A minibinder for dUTP diphosphatase, edit by edit

The starting design is a 70-residue helical minibinder that lays its second helix across a helical patch of the target, with its first helix along one edge. The target is a dUTP diphosphatase from Mycoplasmatota, or possibly one domain of it. All structures here are modeled, and every binding outcome is a prediction drawn from those models, not a measurement.

Target sequence: MLLKPLCIRSLIKIRKMKWNLNHLVKLQKNLDAHVFKKANASYESTTAKRQMALVVELAEWANELRFFKFWSLKKQSSMETIFDEFADVLHFALSFAVQFNVDCVFKTKYELEAFDLISSFKKLMNASLLINDADSTLKFLQDLFLIAEHLNYQIGEIEAAYVKKNEVNMMRATSDY

Starting design: SSERARRRAEELFDEGERTNDANKGFSDEQKNKAMMKLIALRNELRNAGSEAEQRRVERKFHAAIEEISQ

Computed backbone of the complex, before any changes:
């Protein structure tokens, strides 16, 4: 029996667990309805602005991770701060998932090459600028969650951070500010 | 038992989601609030450290699903 190849593939499959975000997409759809009502806007009228906002949030997440700051000895920010920025990224990603009717049940695309955070983030930034349909949105989500997997983010942490951000955003969307 | 708690968490969440989706009497806000409660309960059950805690959270989960079905 070729135990080694089967064991390796089994472990790889376990680490490439399926992600299901559809319950969060439901929460995002309701939030977007309130945001657009307040702003007198639509998915169509805001697509380019939401792409720009997603790029900004990706940069803010990277800023807290600090992996590219070769001039600094500072450690990354607290996990609370990092997950707060990740929740902003996820907010815009799921907004595109609602717009383009994406089924957010997916596996990340595992590659046998060594993981490199810089190149993975650059791929993610490129993917964010190319979002214009369901396939490009799913591509972005797969690239995003590949990074999350390598950073050992757990679904429970992601959900908690997203729900907290959704509640804050809903409060702002339903107030007169 | 940790694996069992995680499997139970997913099973109960799926039941809660189906029950919430089926409730024609709930407003969108009520469905959202129910969903947030189900997410929190699933995470609590996933993190249950003892069988006593697991049973306590399972009881809370069942009570939430019963409430959603009303």
């Amino acid at each position: 029996m070729l135990l080694k190849p089967l064991c390796i593939r089994s472990l790889i499959k376990i680490r490439k667990m399926k992600w299901n975000l559809n319950h969060l997409v439901k929460l995002q759809k309701n939030l977007d309805a309130h945001v657009f009502k307040k702003a007198n806007a639509s998915y169509e009228s805001t697509t380019a602005k939401r792409q720009m906002a997603l790029v900004v949030e990706l940069a803010e997440w990277a800023n807290e991770l600090r992996f590219f700051k070769f001039w600094s000895l500072k450690k990354q920010s607290s996990m609370e701060t990092i997950f707060d920025e990740f929740a902003d990224v996820l907010h815009f990603a799921l907004s595109f998932a609602v717009q383009f009717n994406v089924d957010c049940v997916f596996k990340t695309k595992y590659e046998l090459e060594a993981f490199d955070l810089i190149s993975s983030f650059k791929k993610l930034m490129n993917a964010s600028l190319l979002i214009n349909d369901a396939d490009s949105t799913l591509k972005f989500l797969q690239d995003l969650f590949l990074i999350a997997e390598h950073l050992n983010y757990q679904i429970g942490e992601i959900e908690a951070a997203y729900v907290k951000k959704n509640e804050v955003n809903m409060m702002r969307a339903t107030s007169d500010y | 038992s940790s694996e069992r708690a995680r499997r139970r968490a997913e099973e109960l969440f799926d039941e809660g989601e189906r029950t919430n989706d089926a409730n024609k009497g709930f407003s969108d806000e009520q469905k959202n609030k129910a969903m947030m409660k189900l997410i929190a309960l699933r995470n609590e059950l996933r993190n249950a450290g003892s069988e006593a805690e697991q049973r306590r959270v399972e009881r809370k989960f069942h009570a939430a699903i019963e409430e959603i079905s009303q």

On the binder's second helix, Met35, Met36 and Ile39 cover a patch formed by the target's His23, Leu27 and Val163. Further along, Arg42 and Arg46 form salt bridges with target Glu159. From the first helix, Phe13 rests against target His23, while Glu17 and Asp21 pair with target Lys26. Each variant is made from the best design so far, called the parent, and compared with it.

For this binder, lysine in place of Glu66 is predicted to be about binding-neutral. Position 66 is on the third helix, and neither side chain keeps any contact with the target, which probably explains why reversing the charge matters so little. The parent stays.

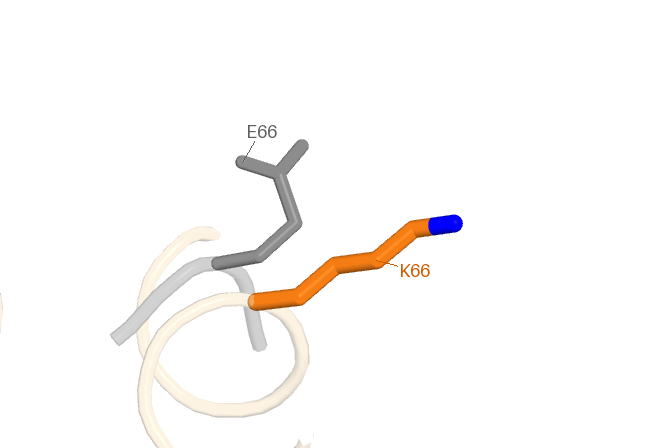
Lysine in place of Glu66, with no target residue near enough to draw; close-ups show old side chains in gray, new ones in orange and target residues in blue. Dashes in these pictures mark polar contacts in a single prediction; the discussion ignores those that don't recur across predictions.

Carrying aspartate in place of Glu17, glutamate in place of Asp28, arginine in place of Asn32 and glycine in place of Ile39, the modeled complex appears far less stable than the parent. No reliable binding position emerges, so the new contacts are unknown. Glycine removes a side chain that lay against target His23, Glu159 and Val163, and it tends to weaken helices, but any of the four edits could contribute. All are dropped.

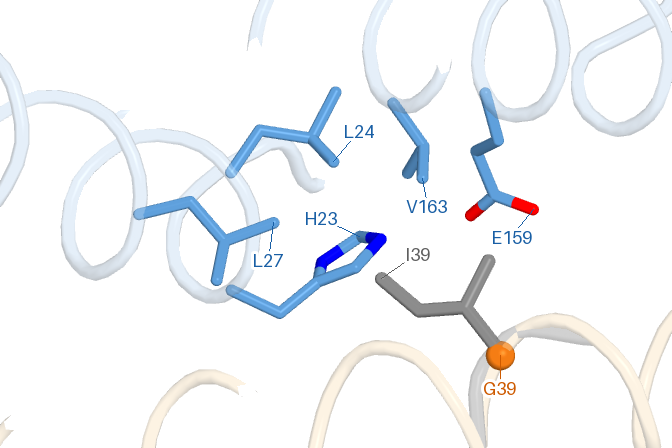
Glycine in place of Ile39, overlaid on the parent's pose near target His23, Leu27, Glu159 and Val163.

Leucine in place of Arg46 renders the binder less potent in the prediction. Arginine reaches from the second helix to the negative charge of target Glu159, whereas leucine finds no lasting partner. The cost may come from losing the salt bridge, from leaving a greasy group exposed beside an acid, or both. Arg46 is kept.

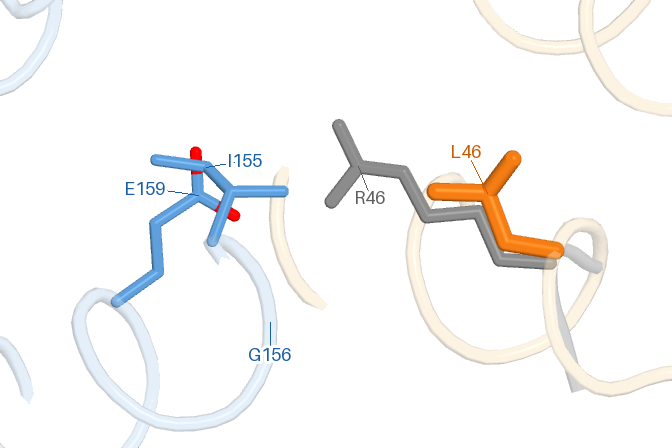
Leucine in place of Arg46, beside target Ile155, Gly156 and Glu159.

The variant with isoleucine in place of Phe13, serine in place of Glu17, glutamate in place of Asp21 and leucine in place of Ile39 shows a large loss of predicted affinity. Ile13 still meets target His23 and Glu21 still pairs with target Lys26, but Ser17 offers that lysine only a hydrogen bond, and Leu39 merely grazes its neighbors. The binder also loses Arg42's hydrogen bond to His23 and Arg46's salt bridge to Glu159. The interface seems to loosen in several places, with no single edit clearly responsible, and the parent stands.

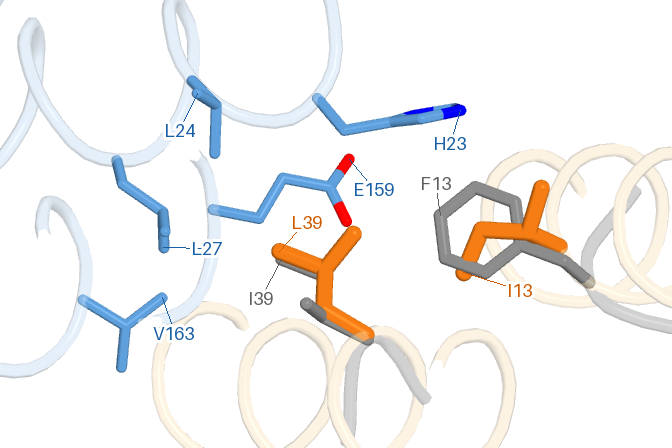
Leucine in place of Ile39 and isoleucine in place of Phe13, with target His23, Leu24, Leu27, Glu159 and Val163.

Threonine in place of Ile39 is predicted to hinder binding severely. Threonine still touches target His23 and Glu159 but does not reach Val163. It branches as isoleucine does, yet is smaller and carries a hydroxyl, so the likely problem is a polar group and too little bulk in a largely nonpolar spot. Ile39 stays.

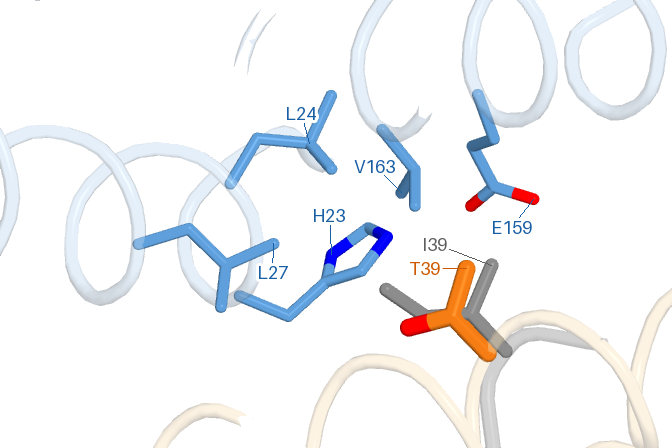
Threonine in place of Ile39, facing target His23, Glu159 and Val163.

With leucine in place of Met35, the modeled complex appears more stable than the parent. Leucine keeps methionine's contacts with target His23 and Leu27 and adds one with Lys26, whose long carbon stem offers a surface for packing. A branched, less flexible side chain may fit here more snugly. Binder Ile39 slips off target Val163, so that contact alone seems not to explain threonine's result. This variant becomes the parent.

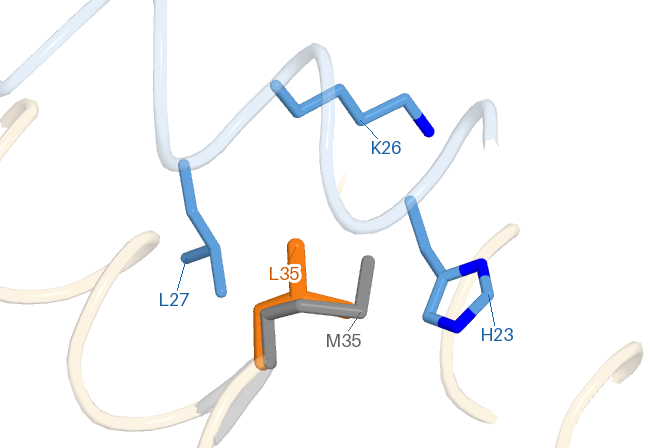
Leucine in place of Met35, against target His23, Lys26 and Leu27.

Asparagine in place of Glu17 makes for a less potent binder in the model. The first helix's salt bridge from this position to target Lys26 becomes a neutral hydrogen bond. The lysine appears to prefer a partner with a full negative charge, and Glu17 is retained.

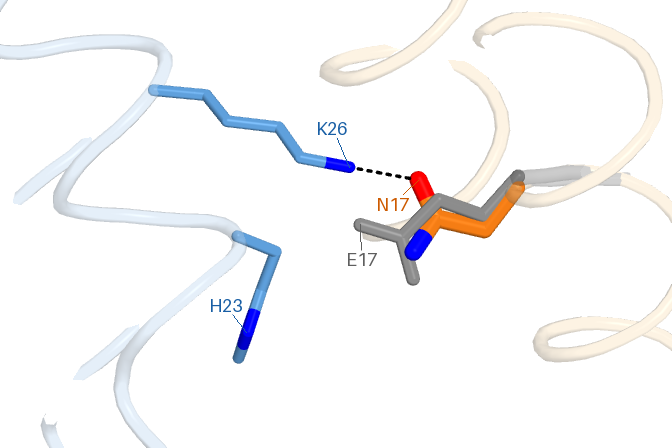
Asparagine in place of Glu17, near target His23 and Lys26.

Combining tyrosine in place of Phe13, arginine in place of Glu17, methionine in place of Leu35 and leucine in place of Ile39 brings a steep drop in predicted affinity. The model cannot place this binder with confidence. Arginine would put a positive charge beside target Lys26, and methionine undoes the earlier gain, but their effects cannot be separated from the other two edits. None is carried forward.

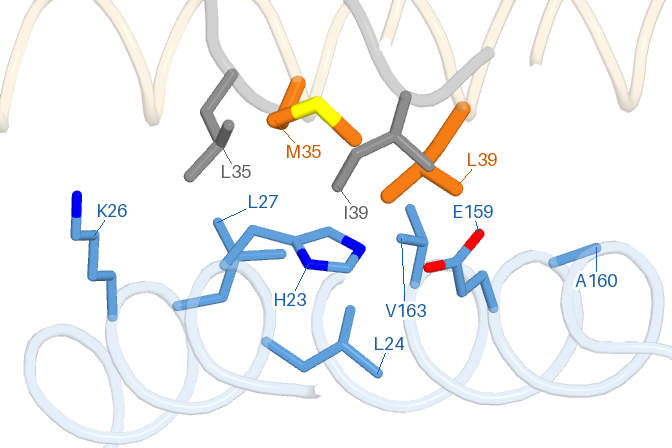
Leucine in place of Ile39 and methionine in place of Leu35, with target His23, Lys26, Leu27, Glu159 and Val163.

Methionine in place of Phe13 is expected to hinder binding. It still lies against target His23, but the binder's Arg42 loses its hydrogen bond to that histidine and Arg46 loses its salt bridge to Glu159. The same two links vanished in the variant containing Ile13, which suggests that the flat, rigid phenylalanine ring helps seat the surrounding interface. Phe13 remains.

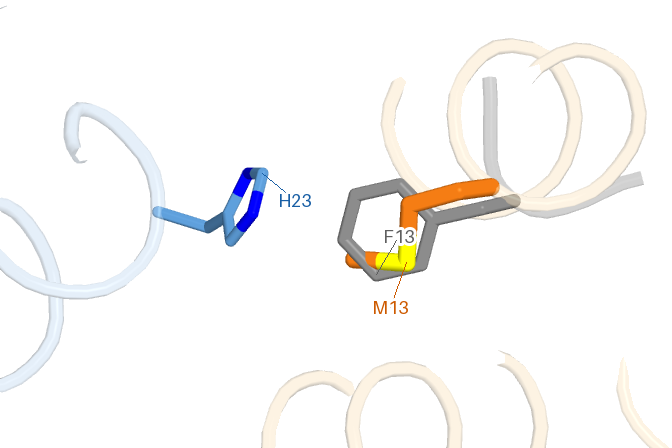
Methionine in place of Phe13, next to target His23.

Carrying aspartate in place of Glu29, the complex is computed to be more stable than the parent. Near the start of the second helix, glutamate only brushes target Asn30, while aspartate hydrogen-bonds to both Asn30 and His34. The charge is unchanged, so the shorter side chain probably holds its carboxylate in a better position. This variant is the new parent.

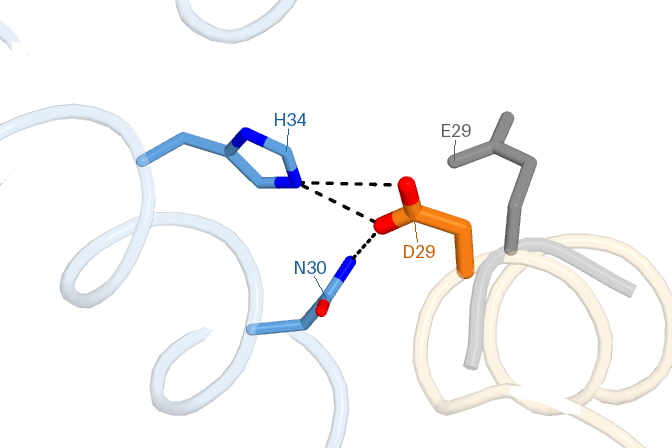
Aspartate in place of Glu29, with target Asn30 and His34.

Together, leucine in place of Lys33, isoleucine in place of Met36, lysine in place of Arg42 and lysine in place of Glu66 render the binder more potent in the prediction. Positions 33 and 66 have no persistent target contact before or after. Ile36 keeps target Leu27, Val163 and Glu167 but gives up Asn166. Lys42 keeps the salt bridge to Glu159 without the hydrogen bond to His23, and binder Asn32 comes away from Leu27. These contacts do not explain the gain, and no one edit can be credited. All four pass into the parent.

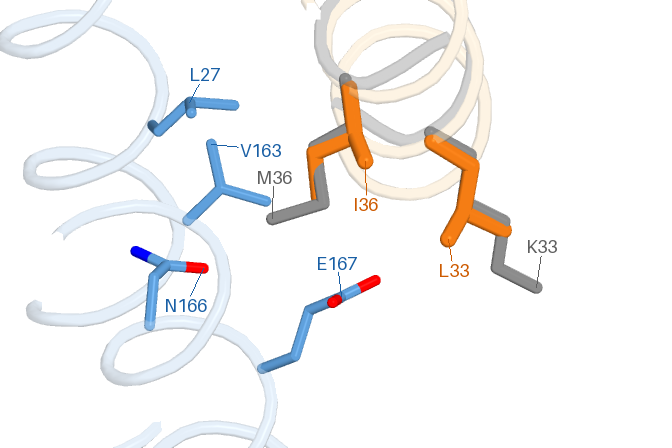
Isoleucine in place of Met36 and leucine in place of Lys33, with target Leu27, Val163, Asn166 and Glu167.

The variant with asparagine in place of Arg46 has about the same predicted affinity as the parent. The salt bridge to target Glu159 disappears with nothing replacing it, so it seems dispensable here, where binder Lys42 also serves that acid. Asparagine may suit an exposed position better than leucine did, though the two were tried in different parents. The parent keeps its arginine.

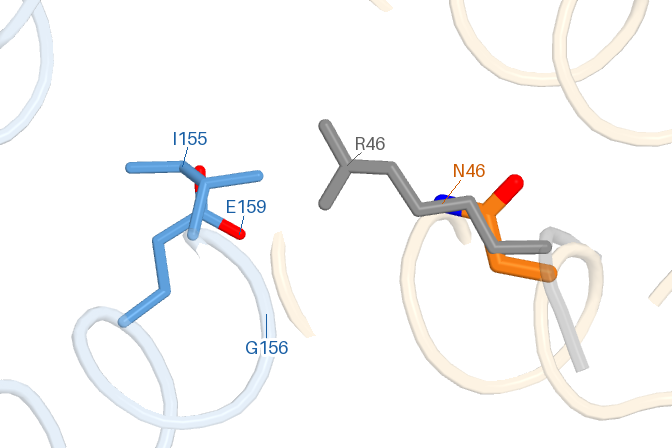
Asparagine in place of Arg46, beside target Ile155, Gly156 and Glu159.

For this binder, asparagine in place of Ile39 is predicted to hinder binding greatly. Isoleucine in the current parent sits against target His23, Glu159 and Val163, while the variant has no dependable pose. As with threonine, a polar side chain seems a poor substitute in the middle of the interface. The edit is discarded.

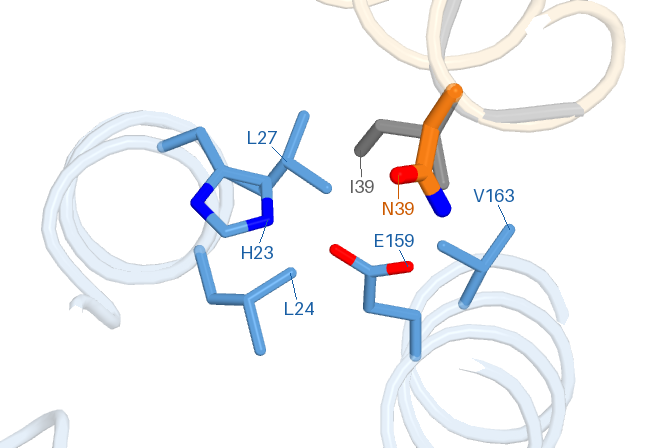
Asparagine in place of Ile39, overlaid on the parent's pose near target His23, Glu159 and Val163.

With lysine in place of Leu35, the modeled complex appears much less stable, and its arrangement is uncertain. Leucine nestles among target His23, Lys26 and Leu27. Lysine would presumably bury a positive charge there, right next to the target's own lysine. Leu35 is kept.

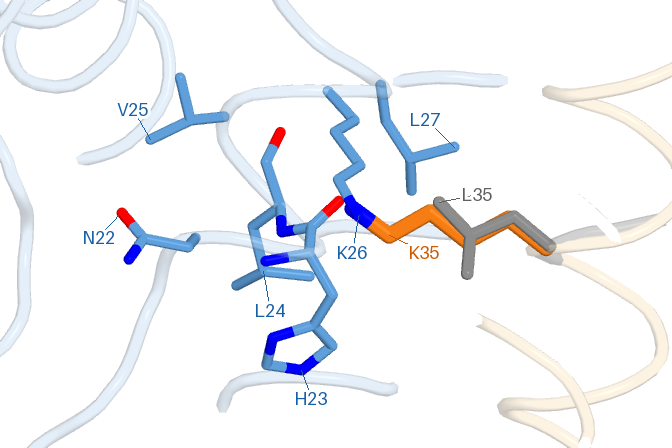
Lysine in place of Leu35, overlaid on the parent's pose near target His23, Lys26 and Leu27.

Valine in place of Asp29 leaves the binder far less potent in the model. Its side chain cannot hydrogen-bond to target Asn30 or His34, and it only skims His34 and Thr174. Binder Asn32 gains contact with target Leu27 and hydrogen bonds to Asn30 and Asn166, but these apparently do not compensate. Aspartate's polar fit seems important, and the parent is unchanged.

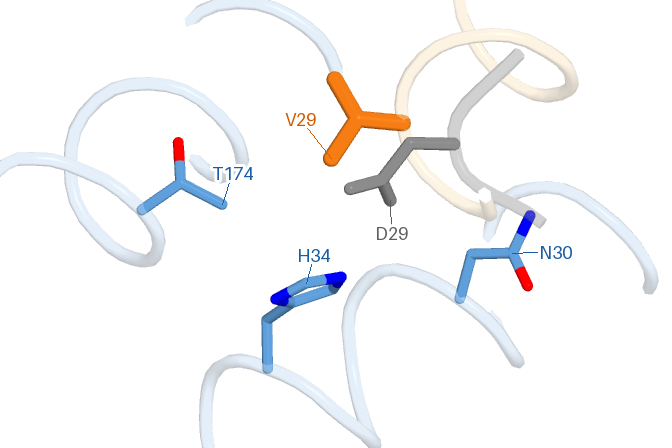
Valine in place of Asp29, with target Asn30, His34 and Thr174.

The best design overall carries Asp29, Leu33, Leu35, Ile36, Lys42 and Lys66. It is predicted to bind far better than the starting design, and its interface is modeled with confidence.

Final design: SSERARRRAEELFDEGERTNDANKGFSDDQKNLALIKLIALKNELRNAGSEAEQRRVERKFHAAIKEISQ

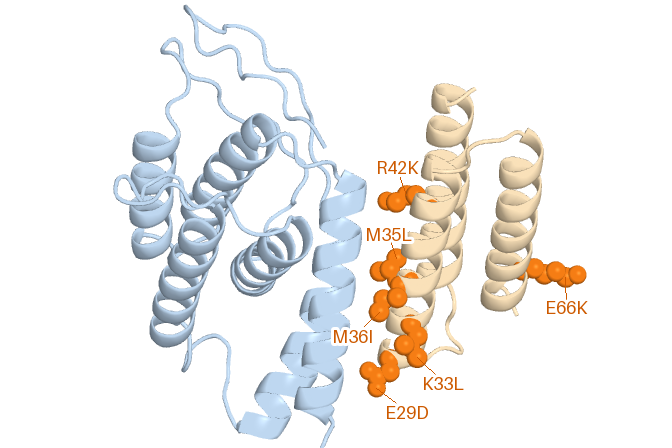
The final complex, with the target in pale blue, the binder in pale orange and side chains that differ from the start as orange spheres.

Against this target, the predictions favor a nonpolar center on the binder's second helix: leucine at 35 and isoleucine at 39, alongside a hydrophobic residue at 36, covering target His23, Leu27 and Val163. Around that center they favor phenylalanine at 13 against His23, an acid at 17 facing Lys26, and a short aspartate at 29 for Asn30 and His34. The best design also pairs Asp21 with Lys26 and Lys42 with Glu159, though neither position was tested alone. Position 46 tolerates asparagine as well as arginine, and the charge at 66 seems to matter little. The predictions argue against polar side chains at 39, lysine at 35, giving up the ring at 13 or the negative charge at 17, and greasy residues at 29 or 46.